This target poses a problem of charge and grease side by side. The candidate site on the YbjN domain-containing protein from Rhodobacterales is mostly helical, and it sets several acidic side chains among small hydrophobic patches. A binder has to answer the negative charges and also fill the greasy spots. The binder here was a nanobody, a single antibody domain that makes contact mainly through three loops (CDR1 to CDR3). Both the structures and the binding outcomes below were computed from predicted models; nothing was measured.

Target sequence: MFLKWSLLALLVSAPAFAQEMTPKAEYSPQMVALEAALDRQGTVDRGWRAHGEPVLYGALSAVTHIVHYRAYFEDCAAQTDCQRVDFLAKYDAASYTKDPDRLELFMAEHPGARVAYHVSEPVMIVQMSASLDPALSKKDIRQIVTSWSALLYDVNNDLYLPNITSN

Starting nanobody, the first parent sequence: EVQLVESGGGLVQAGGSLRLSCAASGRTDRIRYMGWFRQAPGKERTFVARIYWDIDLTYYADSVKGRFTISRDNAKNTVYLQMNSLKPEDTAIYYCAARDFGRGEPNGYYWGQGTQVTVSS

Predicted structure:
């Protein structure tokens, strides 16, 4: 799977100095702790957006599915001191409820989570944001990962069409 | 199946405290999380708090953060809701709810009968 030094990535041509404008950000202690916690729960690989902002590509088991997600680091001072993380996972729309009342109840029961259908792609998008304030301990950071993992599990437990029951 | 019995409701003055309890019985080995919902007169049932059974995770509605604390005693199959700094807006019937693991099986909430909490000004 993807790693910056995949066999295919090693075959890229030597680009002009324009590619050196995509800096490799050094992770803050909170970002390192987040990555380590995610790696203990599944797989995670580092990546970078076009303007050098860091992102993690991850995968977790949730009920009977492997859920792929991205963790976008945000509010970055000099692209290295990021104070927020935005998690995003995409689910196949055909397998999940489109009932807006059920989605609203789910989100009310998961404060800080957003679940919505993409306007043009056949996907349901699940998002969660969390602070990476420098005052947070390693335990606080592990709790963020626990929350994300539980949310992904609960999406499959509560919104997956074969599992839906009346309240 | 799981049966849930709430207790601890009552009448209290604003600024006061109450502690609700919910005892679970029956097939409690499959509980994923338990929690509290409330329903004010003429309103829809709304989320209050949730505690996961086997992991260290709790959630609170914004309106109760910092005032309410959910906790559990797995040995007694019981969850608690400590409600401090109560306001008249907290007046409602409080329902205990439980959700089981839904791996390959239908799932839904099991509900208690509800317990009345009335906060007078």
């Amino acid at each position: 799977m993807f790693l910056k030094w995949s066999l295919l990535a090693l075959l890229v041509s030597a680009p002009a100095f324009a590619q050196e404008m995509t800096p490799k950000a050094e992770y803050s202690p909170q970002m390192v702790a987040l990555e380590a916690a995610l790696d203990r729960q599944g797989t995670v690989d580092r990546g970078w957006r076009a303007h050098g902002e860091p992102v993690l590509y991850g995968a977790l088991s949730a009920v009977t599915h492997i859920v792929h997600y991205r963790a976008y680091f945000e509010d970055c001072a000099a692209q290295t001191d990021c104070q927020r993380v935005d998690f995003l996972a995409k689910y196949d729309a055909a397998s999940y409820t489109k009932d807006p009342d059920r989605l609203e109840l789910f989100m009310a029961e998961h404060p800080g989570a957003r679940v919505a259908y993409h306007v043009s792609e056949p996907v349901m998008i699940v998002q969660m944001s969390a602070s990476l304030d420098p005052a947070l301990s390693k335990k606080d950071i592990r709790q963020i990962v626990t929350s994300w993992s539980a949310l992904l599990y609960d999406v499959n437990n509560d919104l997956y069409l074969p599992n839906i029951t009346s309240n | 199946e799981v049966q849930l019995v709430e207790s601890g409701g009552g009448l209290v003055q604003a600024g006061g405290s109450l502690r609700l309890s919910c005892a679970a019985s029956g097939r409690t080995d499959r509980i994923r999380y338990m929690g509290w919902f409330r329903q004010a007169p003429g309103k829809e049932r709304t989320f209050v708090a949730r505690i996961y059974w086997d992991i260290d995770l709790t959630y609170y509605a914004d309106s109760v953060k910092g005032r309410f604390t959910i906790s559990r005693d797995n040995a007694k199959n019981t969850v608690y809701l400590q409600m401090n700094s109560l306001k008249p807006e907290d007046t409602a019937i409080y329902y205990c709810a439980a959700r089981d693991f839904g791996r390959g099986e239908p799932n839904g909430y099991y509900w208690g009968q509800g317990t009345q909490v009335t906060v007078s000004s």

Residues are numbered sequentially along each chain, not by an antibody scheme. In the starting model, the binder's Arg32, Arg50 and Arg99 formed salt bridges with the target's Glu109, Asp154 and Asp158. Binder Tyr52 lay against target Ala150, and binder Phe37 and Phe47 flanked target Glu109.

### Candidate 1: tyrosine in place of Arg32

Arg32 sits in CDR1. In the parent sequence it rested against the target's Tyr153 and formed a salt bridge with the target's Asp154. With tyrosine there, the nanobody was far less likely to bind, by the model, and the parent was kept. The complex could not be placed with confidence, so there were no new contacts to read. Tyrosine is aromatic but carries no positive charge, and the lost charge pairing probably mattered.

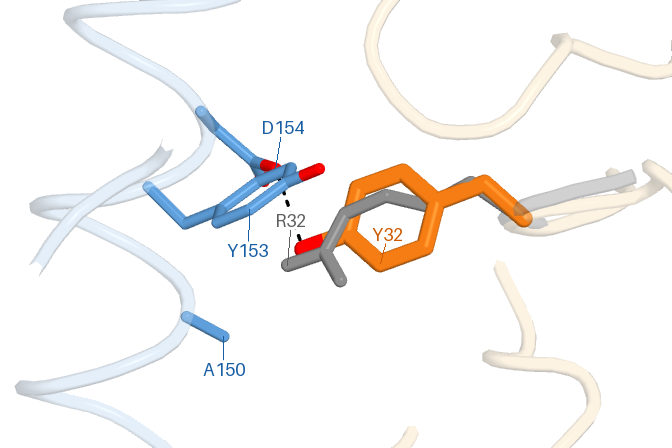
Tyrosine (orange) in place of the binder's Arg32 (gray), near target residues Ala150, Tyr153 and Asp154 (blue). In every panel, a dashed line is a polar contact in that particular model; the text follows the consensus of the predictions, so the two can differ.

### Candidate 2: proline in place of Arg103

Arg103, in CDR3, came only loosely near the target's Val63. The proline substitution was nevertheless predicted to be very harmful, and the parent stayed unchanged. No reliable placement emerged. So slight a contact does not explain so large a drop.

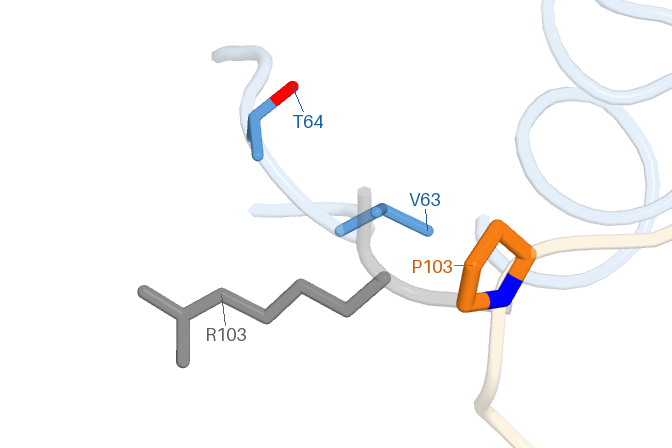
Proline in place of the binder's Arg103, laid onto the parent's pose, with target residues Val63 and Thr64.

### Candidate 3: glutamine in place of Arg32

This substitution returned to Arg32, with its salt bridge to target Asp154 and its packing against target Tyr153. Glutamine is polar and fairly long, but neutral. Predicted binding was far weaker, the parent was retained, and again the model settled on no trustworthy pose. Polarity without positive charge was apparently not enough beside this acidic surface.

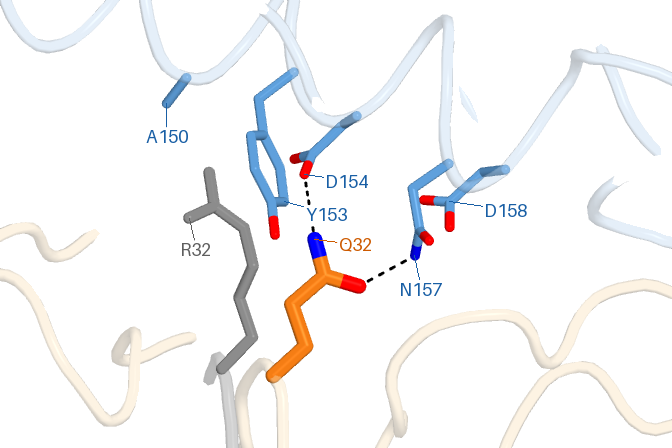
Glutamine in place of the binder's Arg32, with target residues Ala150, Tyr153, Asp154, Asn157 and Asp158.

### Candidate 4: lysine in place of Tyr52

Tyr52, in CDR2, lay against the target's Ala150 and Asp154 and also hydrogen-bonded to Asp154. Lysine would bring a positive charge towards that acid. The modelled interface deteriorated severely, with no dependable placement, and the parent was kept. Lysine lacks an aromatic ring, so the likely loss is the flat surface that covered Ala150; charge alone did not make up for it.

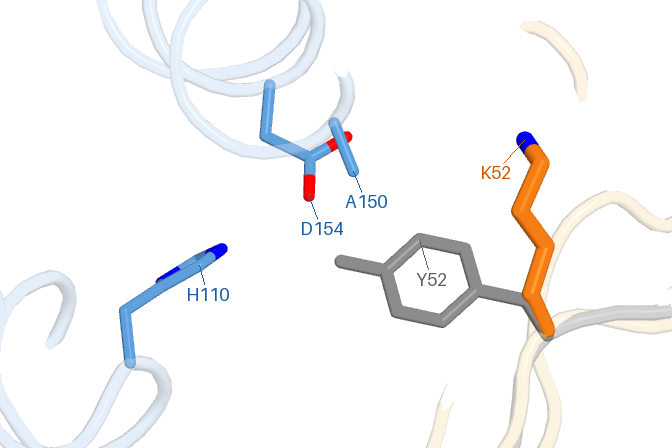
Lysine in place of the binder's Tyr52, laid onto the parent's pose, with target residues His110, Ala150 and Asp154.

### Candidate 5: leucine in place of Tyr109

Tyr109, near the end of CDR3, packed against the target's Glu109 and hydrogen-bonded to it. Leucine gives up both the ring and the hydroxyl. The modelled interface improved, and this candidate became the new parent sequence. Leu109 now packed against target Leu105, a greasy partner for a greasy side chain, which may account for the gain. Elsewhere, binder Arg32 exchanged its packing on target Tyr153 for Asn157 and added a salt bridge with Asp158. Binder Tyr33 switched its hydrogen bond from target Asp158 to Glu109, while binder Arg50 lost its salt bridge with Glu109.

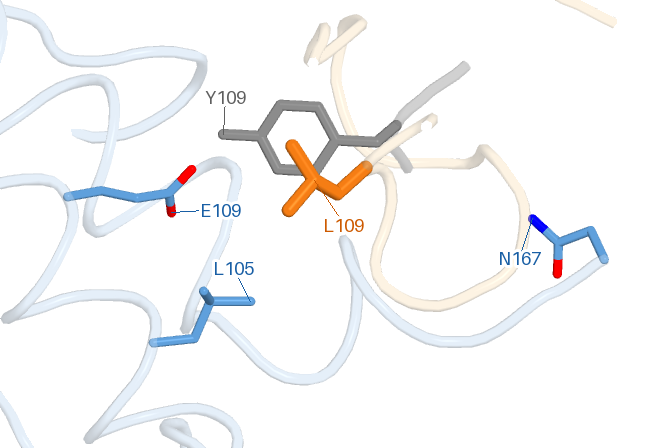
Leucine in place of the binder's Tyr109, with target residues Leu105, Glu109 and Asn167.

### Candidate 6: phenylalanine in place of Arg103

In the new parent, Arg103 packed against the target's Asn163 and hydrogen-bonded to both its side chain and its backbone. Phenylalanine offers bulk and aromaticity but no charge or hydrogen bonding. By the model, binding became far less likely, and the parent stood. No confident arrangement was found. Loss of the polar contacts to Asn163 is a possible reason, though not a proven one.

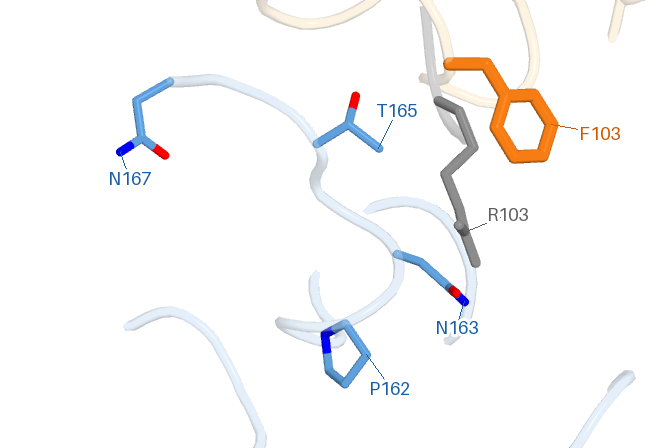
Phenylalanine in place of the binder's Arg103, with target residues Pro162, Asn163, Thr165 and Asn167.

### Candidate 7: asparagine in place of Pro106

Pro106, in CDR3, had no steady contact with the target. Replacing it with asparagine was predicted to be harmless: binding was about as likely as before, so the parent was not replaced. Asn106 made no steady contact either. Binder Tyr59 lost its packing on target Pro111, without visible cost. A side chain that touches nothing has little to lose.

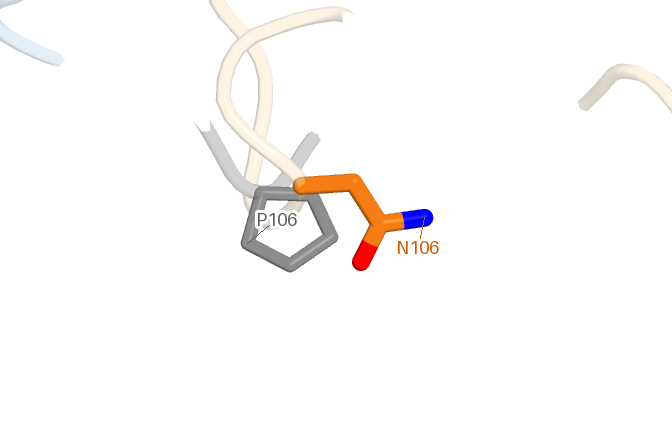
Asparagine in place of the binder's Pro106, with no target residue close enough to be drawn.

### Candidate 8: lysine in place of Tyr52, in the newer parent

The same substitution was now tried alongside Leu109. Tyr52 still packed against target Ala150 and Asp154 and hydrogen-bonded to Asp154. Predicted binding was again much weaker, and the parent was kept. Once more the pose was unreliable. The repeat suggests that the need for tyrosine's aromatic surface did not depend on the earlier change at position 109.

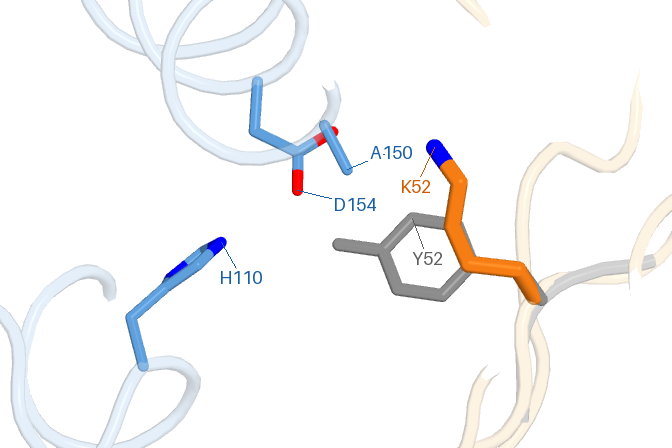
Lysine in place of the binder's Tyr52 in the newer parent, laid onto that parent's pose, with target residues His110, Ala150 and Asp154.

### Candidate 9: histidine in place of Tyr33

Tyr33, in CDR1, hydrogen-bonded to the target's Glu109. Histidine is smaller, and it can carry a positive charge. This candidate was far more likely to bind, by the model, and became the parent sequence. The contacts explain little of that: His33 came only loosely near target Glu109 and Asp154, and binder Arg103 lost its contacts with Asn163. A partly positive side chain between two acids may help, but that is only an inference.

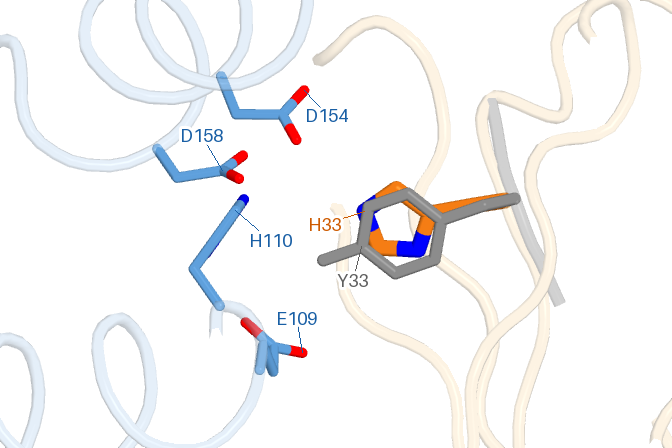
Histidine in place of the binder's Tyr33, with target residues Glu109, His110, Asp154 and Asp158.

### Candidate 10: histidine in place of Arg99

Arg99, in CDR3, packed against the target's Glu109 and Asp158 and formed salt bridges with both. With histidine, predicted binding was weaker, and the parent remained. His99 kept packing and a hydrogen bond to Glu109 but lost Asp158. Contacts gained elsewhere, such as binder Arg32 on target Tyr153 and binder Arg103 to the same tyrosine, did not compensate. The shorter side chain probably could not serve both acids.

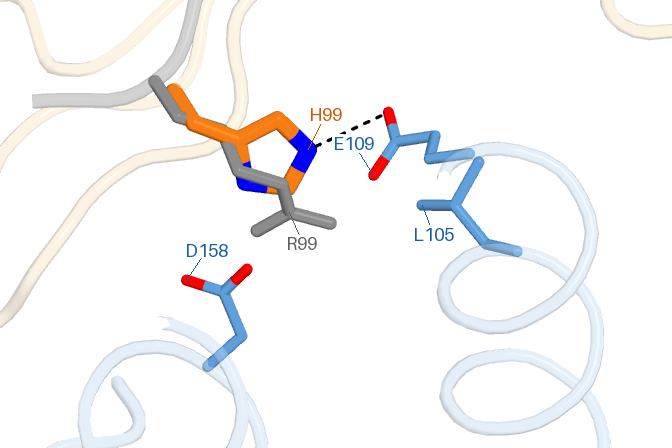
Histidine in place of the binder's Arg99, with target residues Leu105, Glu109 and Asp158.

### Candidate 11: aspartate in place of Arg99 and of Pro106

Two CDR3 substitutions came together. Arg99 bridged target Glu109 and Asp158, while Pro106 now packed against target Asn167. The pair was predicted to be strongly harmful, leaving no credible pose, and the parent was kept. Placing negative charge where Arg99 had met two acids would be expected to repel, but the share due to position 106 cannot be separated.

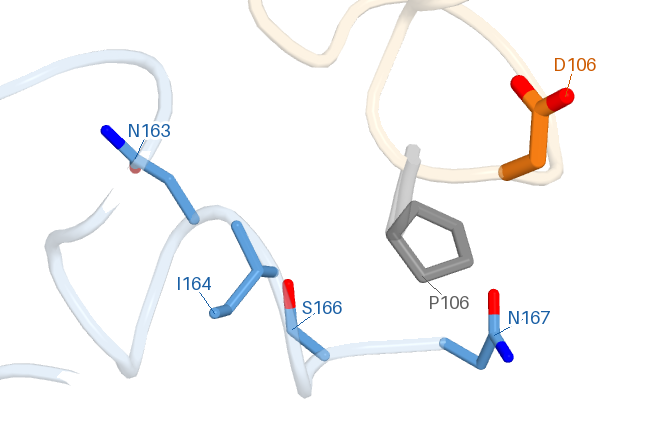
Aspartate in place of the binder's Pro106, one of the two substitutions, laid onto the parent's pose, with target residues Asn163, Ile164, Ser166 and Asn167.

### Candidate 12: leucine in place of Asp100 and asparagine in place of Phe101

Asp100 had no steady target contact, and its CDR3 neighbour Phe101 came only loosely near the target's Tyr153 and Asn157. Together, the substitutions made binding more likely, by the model, and the pair was carried forward as the parent sequence. Leu100 and Asn101 themselves made only loose approaches. Firmer contacts appeared nearby: binder Arg32 packed on target Tyr153, and the backbone of binder Gly102 hydrogen-bonded to target Asn157. Removing a negative charge near an acidic surface may have helped, but neither change can be credited alone.

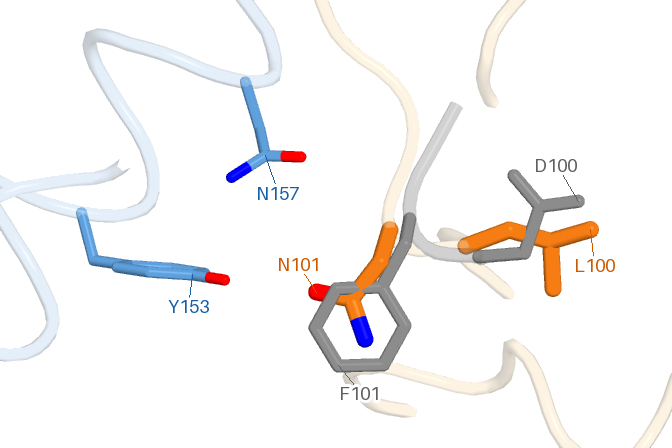
Leucine and asparagine in place of the binder's Asp100 and Phe101, with target residues Tyr153 and Asn157.

### Candidate 13: tryptophan in place of Tyr52 and alanine in place of Gly102

Tyr52 still packed on target Ala150 and Asp154 and hydrogen-bonded to Asp154; Gly102 offered its backbone contact to target Asn157. The modelled interface deteriorated badly with both substitutions, and the parent was retained. No pose was reliable. Tryptophan is aromatic but larger, and it lacks tyrosine's hydroxyl, which may have counted against it, though the alanine could equally be to blame.

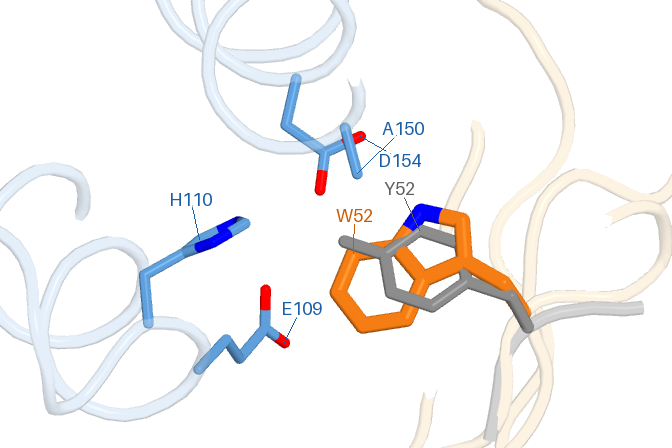
Tryptophan in place of the binder's Tyr52, with target residues Glu109, His110, Ala150 and Asp154.

### Candidate 14: serine in place of Asp56 and threonine in place of Leu100

Asp56, in CDR2, hydrogen-bonded to target Gln143 through its backbone, and Leu100 sat loosely near target Asn157. This pair was predicted to be very harmful, so the parent held. The binder shifted on the target: Ser56 only neared Gln143, and Thr100 had no steady contact. Binder Phe37 lost target Leu105, Phe47 lost Ala108, and Arg50 lost its packing on Glu109, while Asn107 gained Arg102. Losing that hydrophobic cover fits the result, but which substitution caused the shift is unclear.

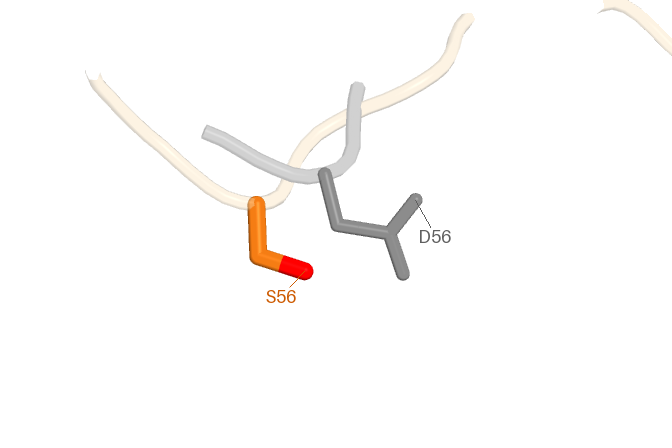
Serine in place of the binder's Asp56, with no target residue close enough to be drawn.

### Candidate 15: glycine in place of Arg32

By now Arg32 packed on target Tyr153 and Asn157 and formed salt bridges with both Asp154 and Asp158. Glycine removes the whole side chain. Binding was far less likely, by the model, with no confident placement, and the parent was kept. As with the earlier neutral replacements here, the missing positive charge is the likeliest reason.

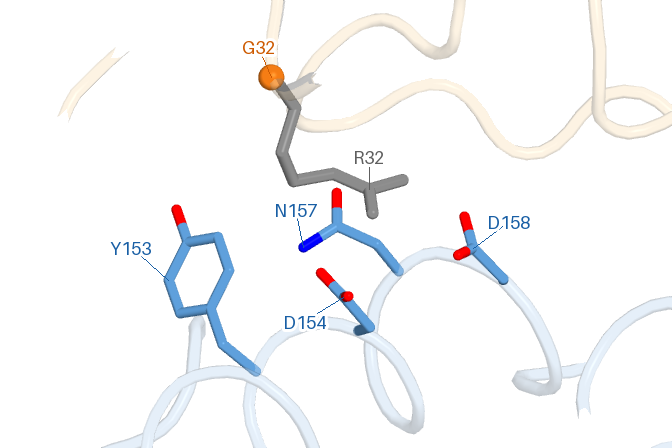
Glycine in place of the binder's Arg32, laid onto the parent's pose, with target residues Tyr153, Asp154, Asn157 and Asp158.

### Candidate 16: serine in place of Gly104

Gly104, in CDR3, came loosely near the target's Tyr160 and Pro162. Serine left predicted binding about the same, and the parent was not replaced. A hydrogen bond did form between the backbones of binder Ser104 and target Asn163, but it brought no clear predicted benefit.

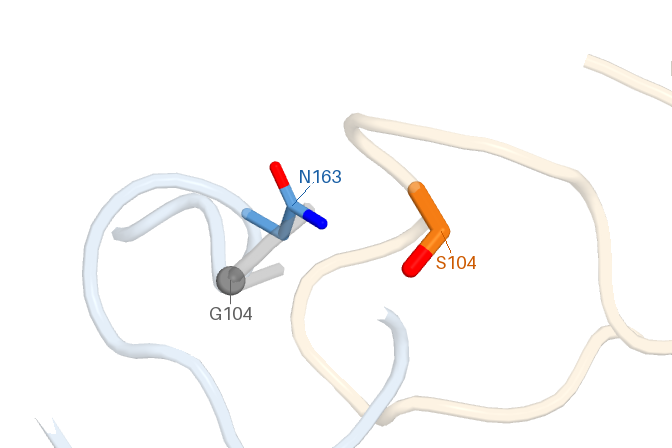
Serine in place of the binder's Gly104, with the parent binder laid onto the new pose and target residue Asn163.

### Candidate 17: asparagine in place of Leu109

Leu109 packed against the target's Leu105. Asparagine is polar and of similar size. Predicted binding was far weaker, and the parent stayed. Asn109 hydrogen-bonded to target Glu109 but lost the packing on Leu105. Even the easing of a like-charge approach between binder Glu44 and target Glu104 did not rescue it. Hydrophobic cover seems to be worth more here than another polar contact.

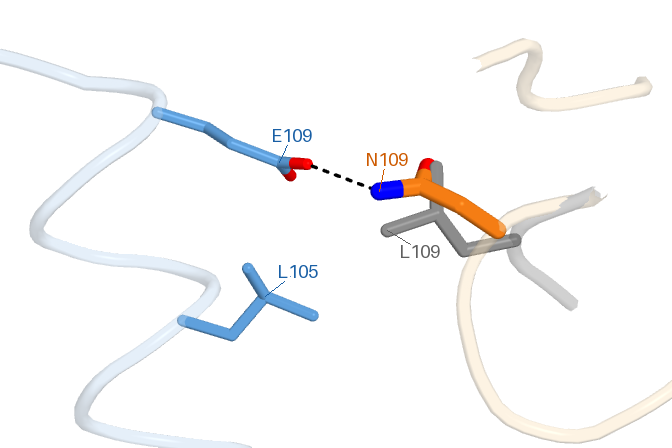
Asparagine in place of the binder's Leu109, with target residues Leu105 and Glu109.

### What this target wants from a binder

The best design overall was the parent that emerged from candidate 12, carrying His33, Leu100, Asn101 and Leu109. It was predicted to be far more likely to bind than the starting nanobody.

Best design: EVQLVESGGGLVQAGGSLRLSCAASGRTDRIRHMGWFRQAPGKERTFVARIYWDIDLTYYADSVKGRFTISRDNAKNTVYLQMNSLKPEDTAIYYCAARLNGRGEPNGLYWGQGTQVTVSS

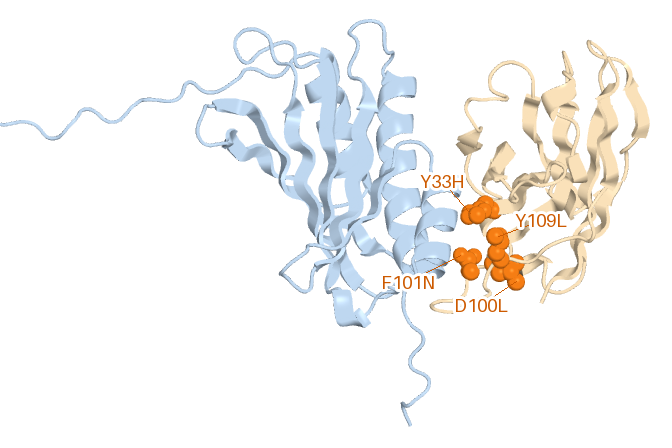
The whole modelled complex, with the target in pale blue, the binder in pale orange and the side chains that differ from the start as orange spheres.

The predictions favored positive charge facing the target's acids. Position 32 called for arginine, since tyrosine, glutamine and glycine all failed there. Position 99 also favored arginine, which could reach target Glu109 and Asp158 together; histidine was worse, and aspartate fared badly in a paired change. Histidine suited position 33, for reasons the contacts leave open.

Position 52 favored tyrosine over lysine, with tryptophan doubtful because it was tested only alongside another change. Position 109 favored a hydrophobic side chain against target Leu105: leucine did better than tyrosine or asparagine, though both of those could hydrogen-bond to target Glu109. Binder Phe37 and Phe47 added further greasy cover but were never varied.

Arg103 tolerated neither proline nor phenylalanine, although its own contacts came and went. Positions 104 and 106 accepted single polar substitutions without clear gain. The paired changes at 100 and 101 helped, but their shares are unknown, as is the cause of the loss when 56 and 100 changed together. What the predictions most advise avoiding is neutralizing the key arginines or trading hydrophobic cover for one more polar contact.